Interface mutations in a nanobody designed against a bacterial PadR-family protein

The starting design was a nanobody (VHH) whose loops lay across strands and an adjoining helix of its target, a bacterial transcription regulator PadR N-terminal domain-containing protein. All structures were computed, and every statement about binding comes from a prediction, with nothing measured.

Target sequence: MWWDDSALLGEFEQLVLLALLRLGSGAYGAAIRREIEARAGRRLSTSMAYVTLQRLEAKGLVCSYVGDPTRSRGGRRRKHYLMHDAGRRALVRACRTFTAMAEGLEPELTGAHDA

Starting nanobody: QVQLQESGGGLVQAGGSLRLSCAVSGSSVSDITMDWYRQAPGKQRELVASLSIYGITTYADSVKGRFTITRDNAKNTVYLQMNSLKPEDTAVYYCHAVMIPGANSRKAYPYWGQGTQVTVSS

Predicted structure:
Amino acid sequence: MWWDDSALLGEFEQLVLLALLRLGSGAYGAAIRREIEARAGRRLSTSMAYVTLQRLEAKGLVCSYVGDPTRSRGGRRRKHYLMHDAGRRALVRACRTFTAMAEGLEPELTGAHDA
Amino acid sequence: QVQLQESGGGLVQAGGSLRLSCAVSGSSVSDITMDWYRQAPGKQRELVASLSIYGITTYADSVKGRFTITRDNAKNTVYLQMNSLKPEDTAVYYCHAVMIPGANSRKAYPYWGQGTQVTVSS
């Protein structure tokens, strides 16, 4: 069965989903930006992270909640994102596809084979 | 409805240990993301530890290596083991859960416990 365009993940969408997986329920735009920058060494704007999260949410691949109510007055309201099961399935398929295509090529593809 | 009940708070001397429990009803702990937050007097509530439905844990930098979040599916309970406690860890600790919606919804549902006081004396 061929995937339609709504099921395909772009490279940055995959990075955002991976960051969500690492961050758990603490994931909001700036946190996702920081995680990607720290792990992948890519500079990106908070607006790029936010636009990508909105796109993933529109596709049903992530879900969100507003971080209010808190037990105390004045709790900050941030939109927190979590990976939906559909997003996990899409990410797993993308990772399997990349791994299958990269099989046997790891020495050439991973410039950090110094260990 | 998901309900969360914390227990295990109390007074402990610096360097000591304490284990918090969060009993969950209305859902299985394996189907929800479970977190611990804390709020010290005069400060904003902060995330301390998170355990995803996929078993991935995250920790605030201030507690890494000292605190461990775990779950027990048979008891439907989440724990926060707190070791090497410091006076700075004094706070009300809250259990927090997020239910992932079904396929046709994009809105997750957060739930809070009532909180349990942890006081670390020097």
């Amino acid at each position: 069965m061929w995937w339609d365009d709504s099921a395909l993940l772009g490279e940055f969408e995959q990075l955002v989903l991976l960051a969500l997986l690492r961050l758990g329920s603490g994931a909001y735009g700036a946190a996702i930006r920081r995680e990607i920058e720290a792990r992948a060494g890519r500079r990106l704007s908070t607006s790029m992270a936010y636009v990508t999260l909105q796109r993933l949410e529109a596709k049903g691949l992530v879900c969100s909640y507003v971080g209010d109510p808190t037990r105390s007055r004045g709790g900050r309201r941030r939109k927190h994102y979590l990976m939906h099961d559909a997003g996990r399935r899409a990410l797993v398929r993308a990772c399997r596809t990349f791994t299958a295509m990269a099989e046997g090529l790891e020495p050439e593809l991973t410039g950090a084979h110094d260990a | 409805q998901v309900q969360l009940q914390e227990s295990g708070g109390g007074l402990v001397q610096a360097g000591g240990s304490l284990r918090l429990s969060c009993a969950v009803s209305g859902s299985s702990v394996s189907d929800i993301t479970m977190d611990w937050y804390r709020q010290a007097p005069g400060k904003q509530r902060e995330l301390v530890a998170s355990l995803s439905i996929y078993g991935i844990t995250t920790y605030a930098d201030s507690v890494k290596g000292r605190f461990t979040i775990t779950r027990d599916n048979a008891k439907n309970t989440v724990y926060l083991q707190m070791n090497s406690l410091k006076p700075e860890d004094t706070a009300v600790y809250y259990c927090h859960a997020v239910m992932i919606p079904g396929a046709n919804s994009r809105k997750a549902y957060p739930y809070w416990g009532q909180g349990t006081q942890v006081t670390v004396s020097s």

Numbering runs sequentially along each chain and follows no antibody scheme. The nanobody's Thr33, Asp35 and Ser50 gathered around target Ser25, while CDR2 rested on target Leu21, Leu23 and Arg88. CDR3 covered target Cys63, Tyr65, Leu82 and His84 and paired its backbone with target Ser64. Each variant was made from the best design so far, called the parent, which began as the starting nanobody.

(1) Asp35→Trp/Pro110→Trp. Asp35 had hydrogen-bonded to target Ser25, and Pro110 had rested on target Tyr65. Computed binding went down sharply, and the variant could not be placed reliably. The bulky indoles may have crowded sites that had held small side chains.

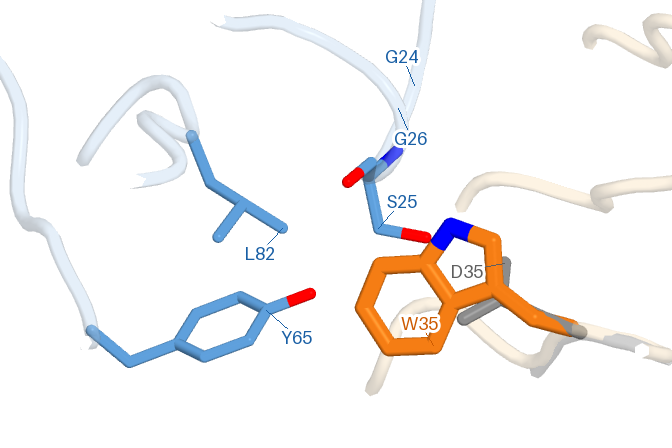
Asp35→Trp laid onto the parent's pose near target Ser25 and Tyr65, with the old side chain gray, the new one orange and target residues blue. The close-ups each come from a single predicted structure, whose polar contacts are dashed; the text follows the consensus of the predictions, so the two can differ.

(2) Tyr54→Phe/Ser105→Gly. Tyr54 had lain against target Leu21 and Arg88, while Ser105 had only grazed target His84. Computed binding went up, and this variant became the parent. Phe54 kept the old contacts and added target Met83 and Asp85, whereas Gly105 remained peripheral. Removing the hydroxyl plausibly let the ring settle into a partly hydrophobic site, although neither mutation was tested alone. Elsewhere, the nanobody's Trp112 gained a hydrogen bond to target Asp68, and its Arg106 lost those to the backbone of target Glu57 and Ala58.

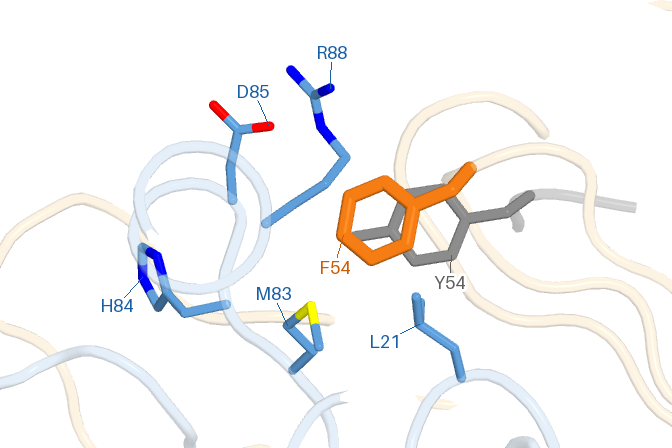
Tyr54→Phe among target Leu21, Met83, Asp85 and Arg88.

(3) Asp35→Thr/Val98→Phe/Ala108→Val. Asp35 had bonded to target Ser25, Val98 had touched target Tyr65 and Leu82, and Ala108 had contacted target Tyr65 while pairing with the backbone of target Ser64. The set was computed to be strongly unfavorable, leaving no dependable pose. Extra bulk against the target's strands could have been responsible, as could the loss of the carboxylate.

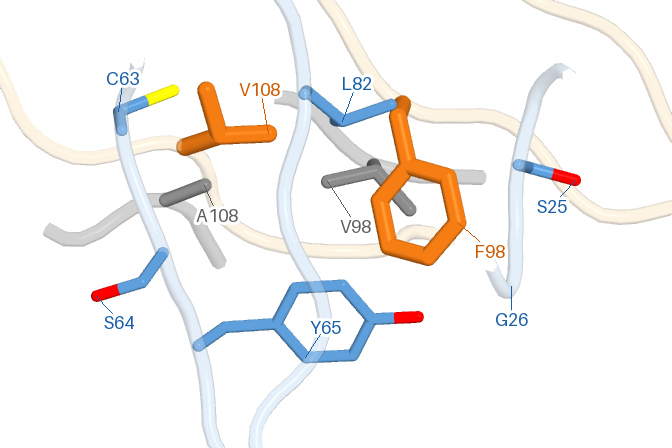
Val98→Phe and Ala108→Val beside target Ser64, Tyr65 and Leu82.

(4) Asp35→Glu/Phe54→Tyr/Gly102→Ala/Arg106→Tyr. Asp35 had engaged target Ser25, and Phe54 the patch from target Leu21 to Arg88. Gly102 had made a backbone hydrogen bond to target His84, and Arg106 had met target Glu57 and Ser64. Computed binding went down steeply. Glu35 still bonded to Ser25 and Tyr106 preserved the arginine's contacts, but Tyr54 kept only Arg88 and Ala102 lost the His84 bond. These losses were the likeliest causes.

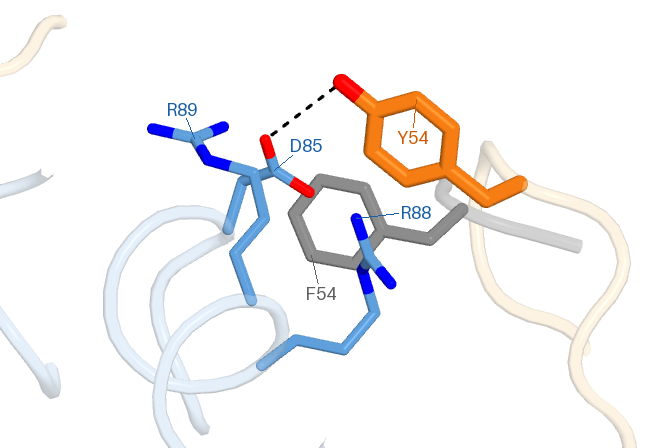
Phe54→Tyr near target Asp85 and Arg88, with the parent laid onto the variant's pose.

(5) Ile56→Phe/Val98→Phe/Pro110→Thr. Ile56 had leaned on target Leu21, Val98 on target Tyr65 and Leu82, and Pro110 on that same tyrosine. Computed binding went down by a wide margin, and the complex was too uncertain to assign contacts. Phe98 had also appeared in variant 3, which suggested limited room there without proving it.

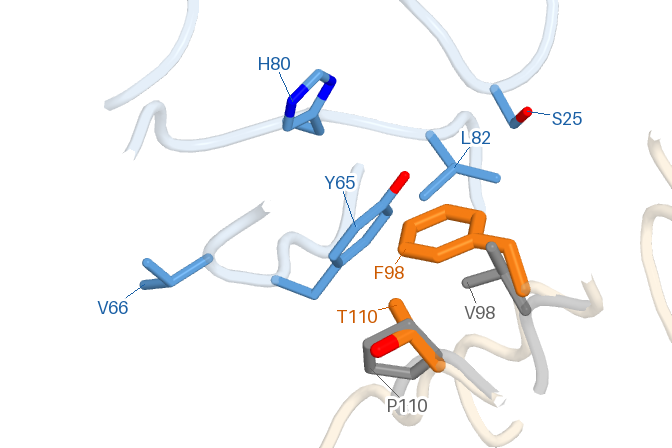
Val98→Phe and Pro110→Thr around target Tyr65 and Leu82, laid onto the parent's pose.

(6) Asp35→Leu/Phe54→Ile/Pro101→Tyr/Gly102→Tyr. Asp35 had bonded to target Ser25, and Phe54 had occupied the site beside target Leu21. Pro101 had touched target Cys63 and, like Gly102, bonded through its backbone to target His84. The combination was computed to be highly unfavorable, with no clear placement. Leucine cannot replace a side-chain hydrogen bond, and exchanging the Pro-Gly pair may have reshaped CDR3.

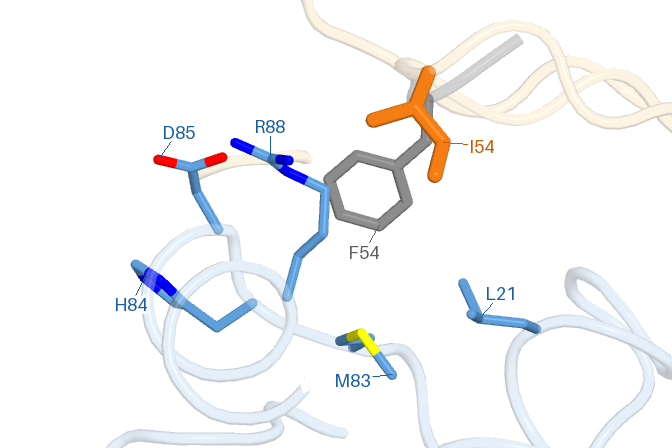
Phe54→Ile near target Leu21, Met83 and Arg88, laid onto the parent's pose.

(7) Phe54→Asn/Ile56→Trp/Gly102→Tyr. Phe54 had contacted target Leu21, Met83, Asp85 and Arg88, Ile56 had shared Leu21, and Gly102 had bonded to target His84. Computed binding went down. Trp56 stayed on Leu21 and added a hydrogen bond to its backbone, and Tyr102 retained the His84 bond, but Asn54 merely brushed Arg88. The new bond apparently could not compensate for the missing phenyl ring.

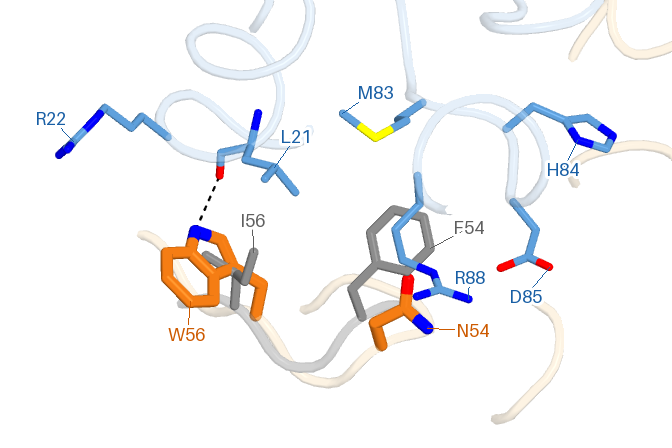
Phe54→Asn and Ile56→Trp beside target Leu21, Met83 and Arg88.

(8) Phe54→Tyr/Pro101→Ala/Ala103→Val/Pro110→Gly. Phe54 had spanned target Leu21 to Arg88, Pro101 had met target Cys63 and His84, Ala103 had skimmed that histidine, and Pro110 had lain on target Tyr65. The changes were computed to be unfavorable. Tyr54 again reached only Arg88, and the other new residues made no stable contact. The nanobody's Gly105 took over the His84 bond from Gly102, and its Arg106 left target Glu57 and Ser64, suggesting that CDR3 had shifted without its prolines.

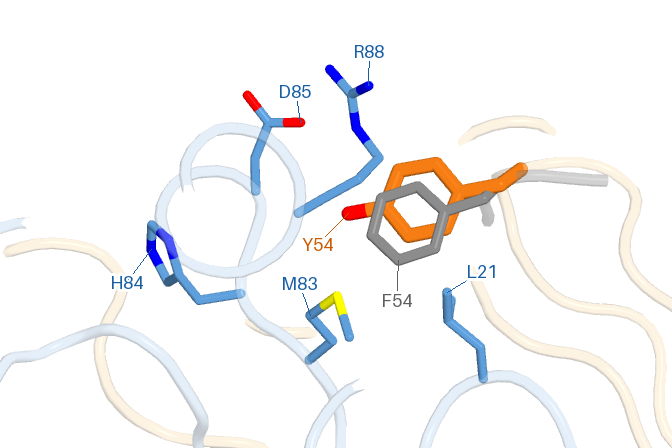
Phe54→Tyr with target Leu21, Met83, Asp85 and Arg88.

(9) Thr58→Val/Val98→Thr/Arg106→Asp. Thr58 had touched target Arg22, Val98 target Tyr65 and Leu82, and Arg106 target Glu57 and Ser64. Computed binding went far down, and no trustworthy pose emerged. Asp106 would have brought a negative charge near Glu57, and Thr98 a hydroxyl into a hydrophobic contact, so either might have contributed.

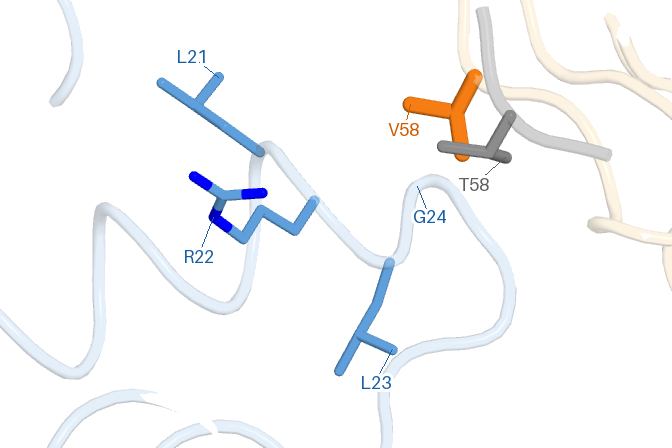
Thr58→Val next to target Arg22 and Leu23.

(10) Thr33→Asn/Gly55→Asp/Ile100→Phe. In the parent, Thr33 had rested on target Leu82 and Ile100 on target Cys63 and Leu82, while Gly55 had no persistent contact. The set was computed to be favorable and was carried forward as the new parent. Asn33 hydrogen-bonded to target Ser25, Phe100 extended its packing to target His84, and Asp55 stayed clear of the target. The added bond and broader ring could each have helped, outweighing contacts lost with target Arg22 and Asp68.

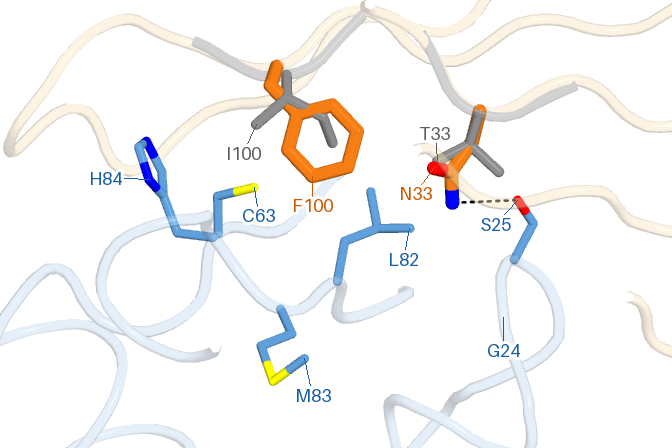
Ile100→Phe and Thr33→Asn with target Ser25, Cys63, Leu82 and His84.

(11) Asn33→Asp/Ser50→Gly/Pro110→Thr. Asn33 had bonded to target Ser25, Ser50 had lightly touched target Gly24 and Ser25, and Pro110 had met target Tyr65. Computed binding went down heavily, and the nanobody's position became uncertain. Asp33 would have removed a hydrogen-bond donor and placed a second carboxylate near the nanobody's own Asp35, possibly upsetting the polar cluster around Ser25.

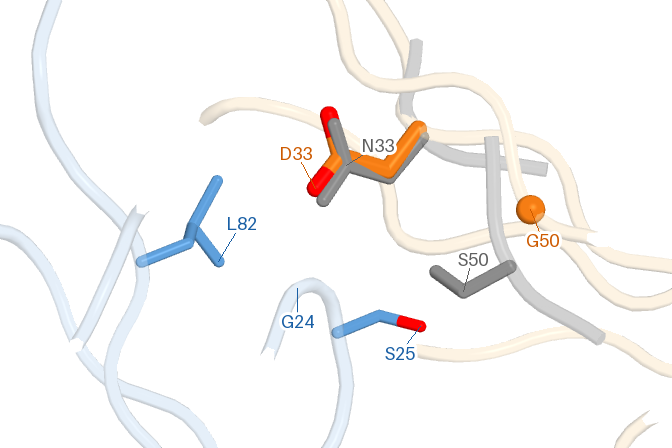
Asn33→Asp and Ser50→Gly around target Gly24 and Ser25.

(12) Asp35→Tyr/Thr58→Tyr/Val98→Glu/Gly102→Arg. Asp35, Thr58 and Gly102 had hydrogen-bonded to target Ser25, the target Arg22 backbone and target His84, respectively, and Val98 had sat against target Tyr65 and Leu82. This variant was computed to be very unfavorable and lacked a convincing pose. Every mutation added bulk, and burying a glutamate against Leu82 would probably have been costly.

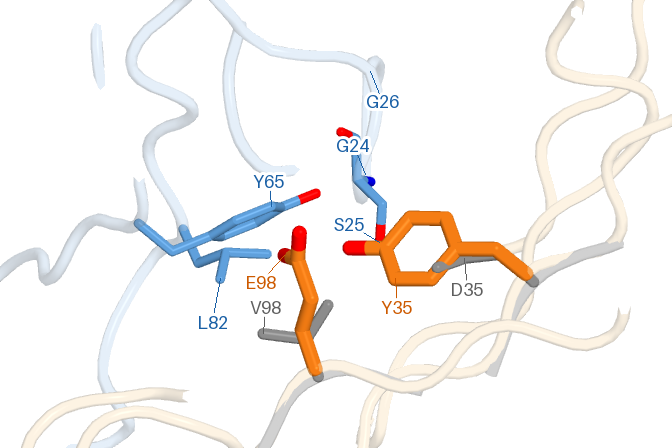
Val98→Glu and Asp35→Tyr near target Ser25, Tyr65 and Leu82, laid onto the parent's pose.

(13) Ile56→Val/Ala103→Pro. Ile56 had contacted target Leu21, and Ala103 had just reached target His84. Computed binding was essentially unchanged, and the parent was retained. Val56 and Pro103 reproduced the old contacts, so the extra carbon of isoleucine seemed dispensable.

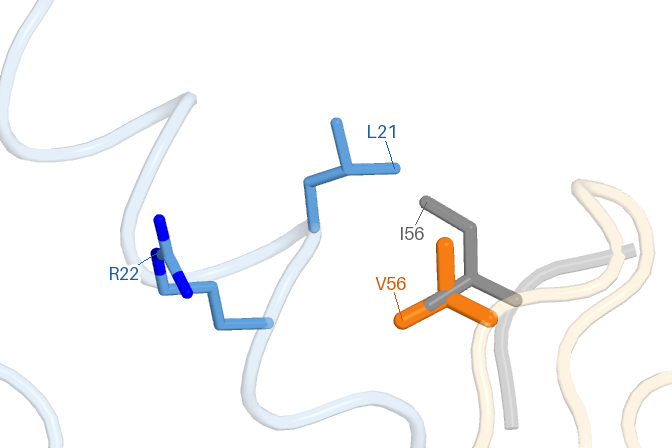
Ile56→Val beside target Leu21 and Arg22.

(14) Phe54→His/Val98→Tyr/Gly102→Met. Phe54 had nestled by target Leu21 and Met83, Val98 had touched target Tyr65 and Leu82, and Gly102 had bonded to target His84. Computed binding went down greatly, and no contacts could be read with confidence. A more polar ring at 54 and a larger residue at 98 were both plausible liabilities.

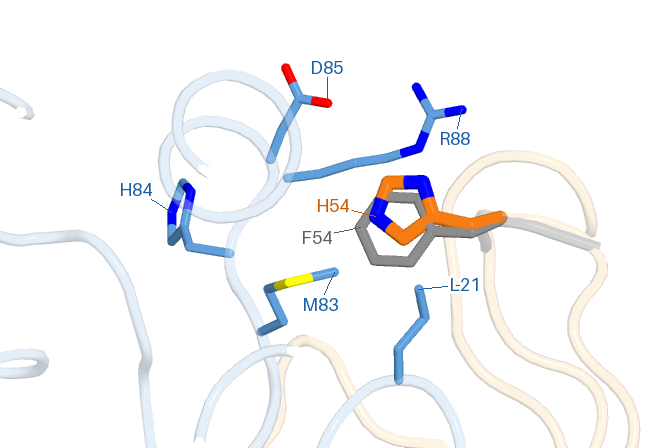
Phe54→His near target Leu21, Met83 and Arg88, laid onto the parent's pose.

(15) Ile32→Asn/Ile56→Val/Ala103→Pro/Tyr109→Thr. Ile32 and Tyr109 had made no lasting target contact, Ile56 had touched target Leu21, and Ala103 had grazed target His84. Computed binding went up, making this the parent. Val56 and Pro103 behaved as in variant 13, which pointed to Asn32, Thr109 or both, yet neither engaged the target. The contacts did not explain the gain: the nanobody's Pro101 lost its His84 bond, and its Lys107 approached the like-charged target Lys79.

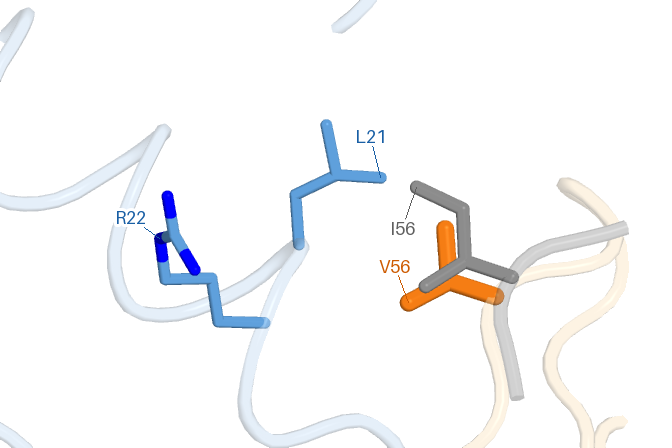
Ile56→Val with target Leu21 and Arg22.

(16) Val98→Ile/Pro103→Leu. Val98 had packed against target Tyr65 and Leu82, and Pro103 had been at the edge of target His84. The pair was computed to be unfavorable. Ile98 kept the valine's contacts and also reached target Ser25, while Leu103 made no steady contact. Slight crowding at 98 or a looser loop might have been responsible, but the contacts gave no clear answer.

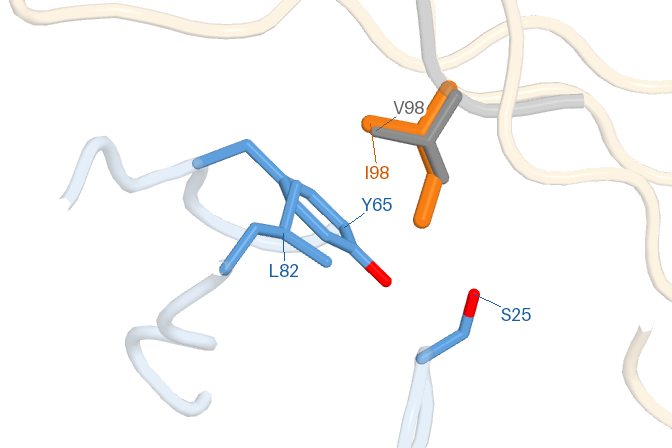
Val98→Ile among target Ser25, Tyr65 and Leu82.

(17) Phe54→Leu/Phe100→Trp. Phe54 had lain on target Leu21, Met83 and Arg88, and Phe100 on target Cys63 and Leu82. Computed binding went down markedly. Leu54 held only Arg88, Trp100 moved to target Met83 and His84, and the nanobody's Asn33 lost its bond to target Ser25. Both replacements were hydrophobic, so shape seemed to matter as well as hydrophobicity.

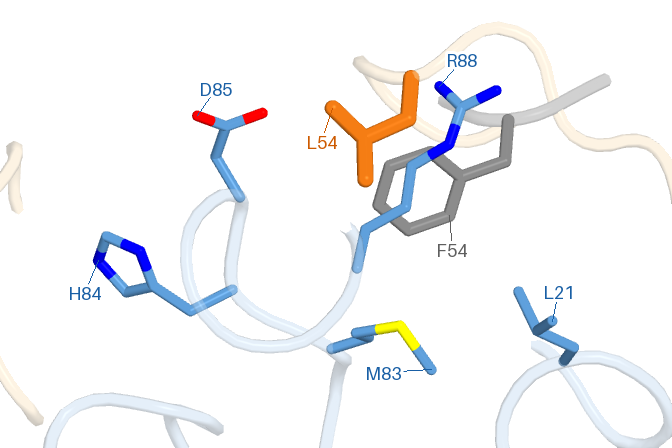
Phe54→Leu with target Leu21, Met83 and Arg88.

(18) Val56→Thr/His96→Asn/Val98→Ser/Ala108→Val. Val56 had touched target Leu21, His96 and Val98 had shared target Tyr65, and Ala108 had paired with the backbone of target Ser64. The mutations were computed to be strongly unfavorable, and the pose was unresolved. Small polar residues at 96 and 98 probably left Tyr65 and neighboring target Leu82 poorly covered.

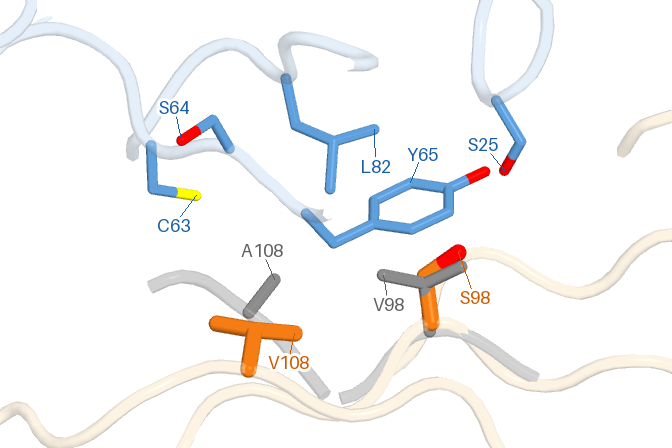
Ala108→Val and Val98→Ser near target Ser64, Tyr65 and Leu82, laid onto the parent's pose.

(19) Ser50→Asn/Phe54→Glu. Ser50 had hydrogen-bonded to the backbone of target Ser25, and Phe54 had contacted target Leu21, Met83 and Arg88. Computed binding went down a long way. Asn50 still bonded to Ser25, and Glu54 formed a salt bridge with Arg88 but abandoned Leu21 and Met83. The nanobody's Val56 also left Leu21. The charge pair was apparently a poor exchange for hydrophobic packing.

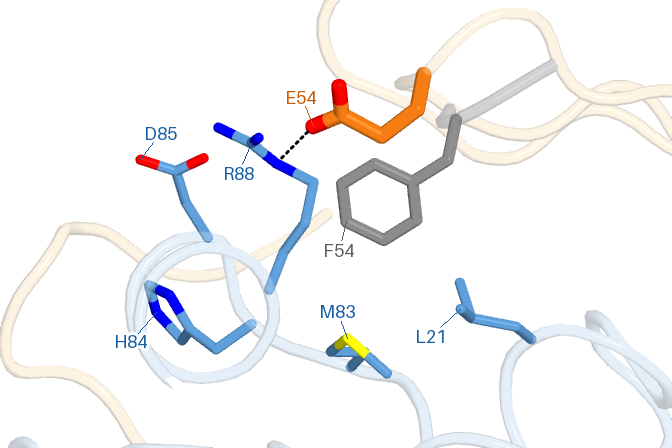
Ser50→Asn's companion mutation, Phe54→Glu, with target Leu21, Met83 and Arg88.

Variant 15 was the best design overall, combining its mutations with those of variants 2 and 10. Its computed binding was far above that of the start, and its interface was predicted with confidence.

Final nanobody: QVQLQESGGGLVQAGGSLRLSCAVSGSSVSDNNMDWYRQAPGKQRELVASLSIFDVTTYADSVKGRFTITRDNAKNTVYLQMNSLKPEDTAVYYCHAVMFPGPNGRKATPYWGQGTQVTVSS

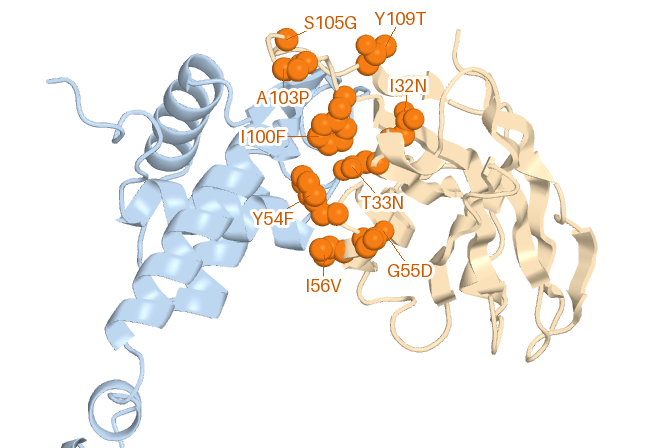
The whole final complex, with the target pale blue, the nanobody pale orange and side chains that differ from the start shown as orange spheres.

The predictions favored hydrophobic packing on either side of a polar cluster, though mutations always came in groups and single-position preferences remain inferences. At target Leu21, Met83 and Arg88, they favored Phe54, supported by valine or isoleucine at 56. Every variant that replaced Phe54, whether with tyrosine or an aliphatic, polar or charged residue, had lower computed binding. Across target Cys63, Tyr65 and Leu82, they favored compact Val98 flanked by His96, Phe100 and Pro110. Around target Ser25, they favored the short hydrogen-bonding side chains of Asn33, Asp35 and Ser50.

The favored CDR3 also kept its backbone bonds, from Arg106 and Ala108 to target Ser64 and from Gly102 to target His84. On these predictions, the changes to avoid were larger or polar residues at 98, replacement of Asp35 or of the prolines at 101 and 110, and giving up the phenyl ring at 54 for a salt bridge.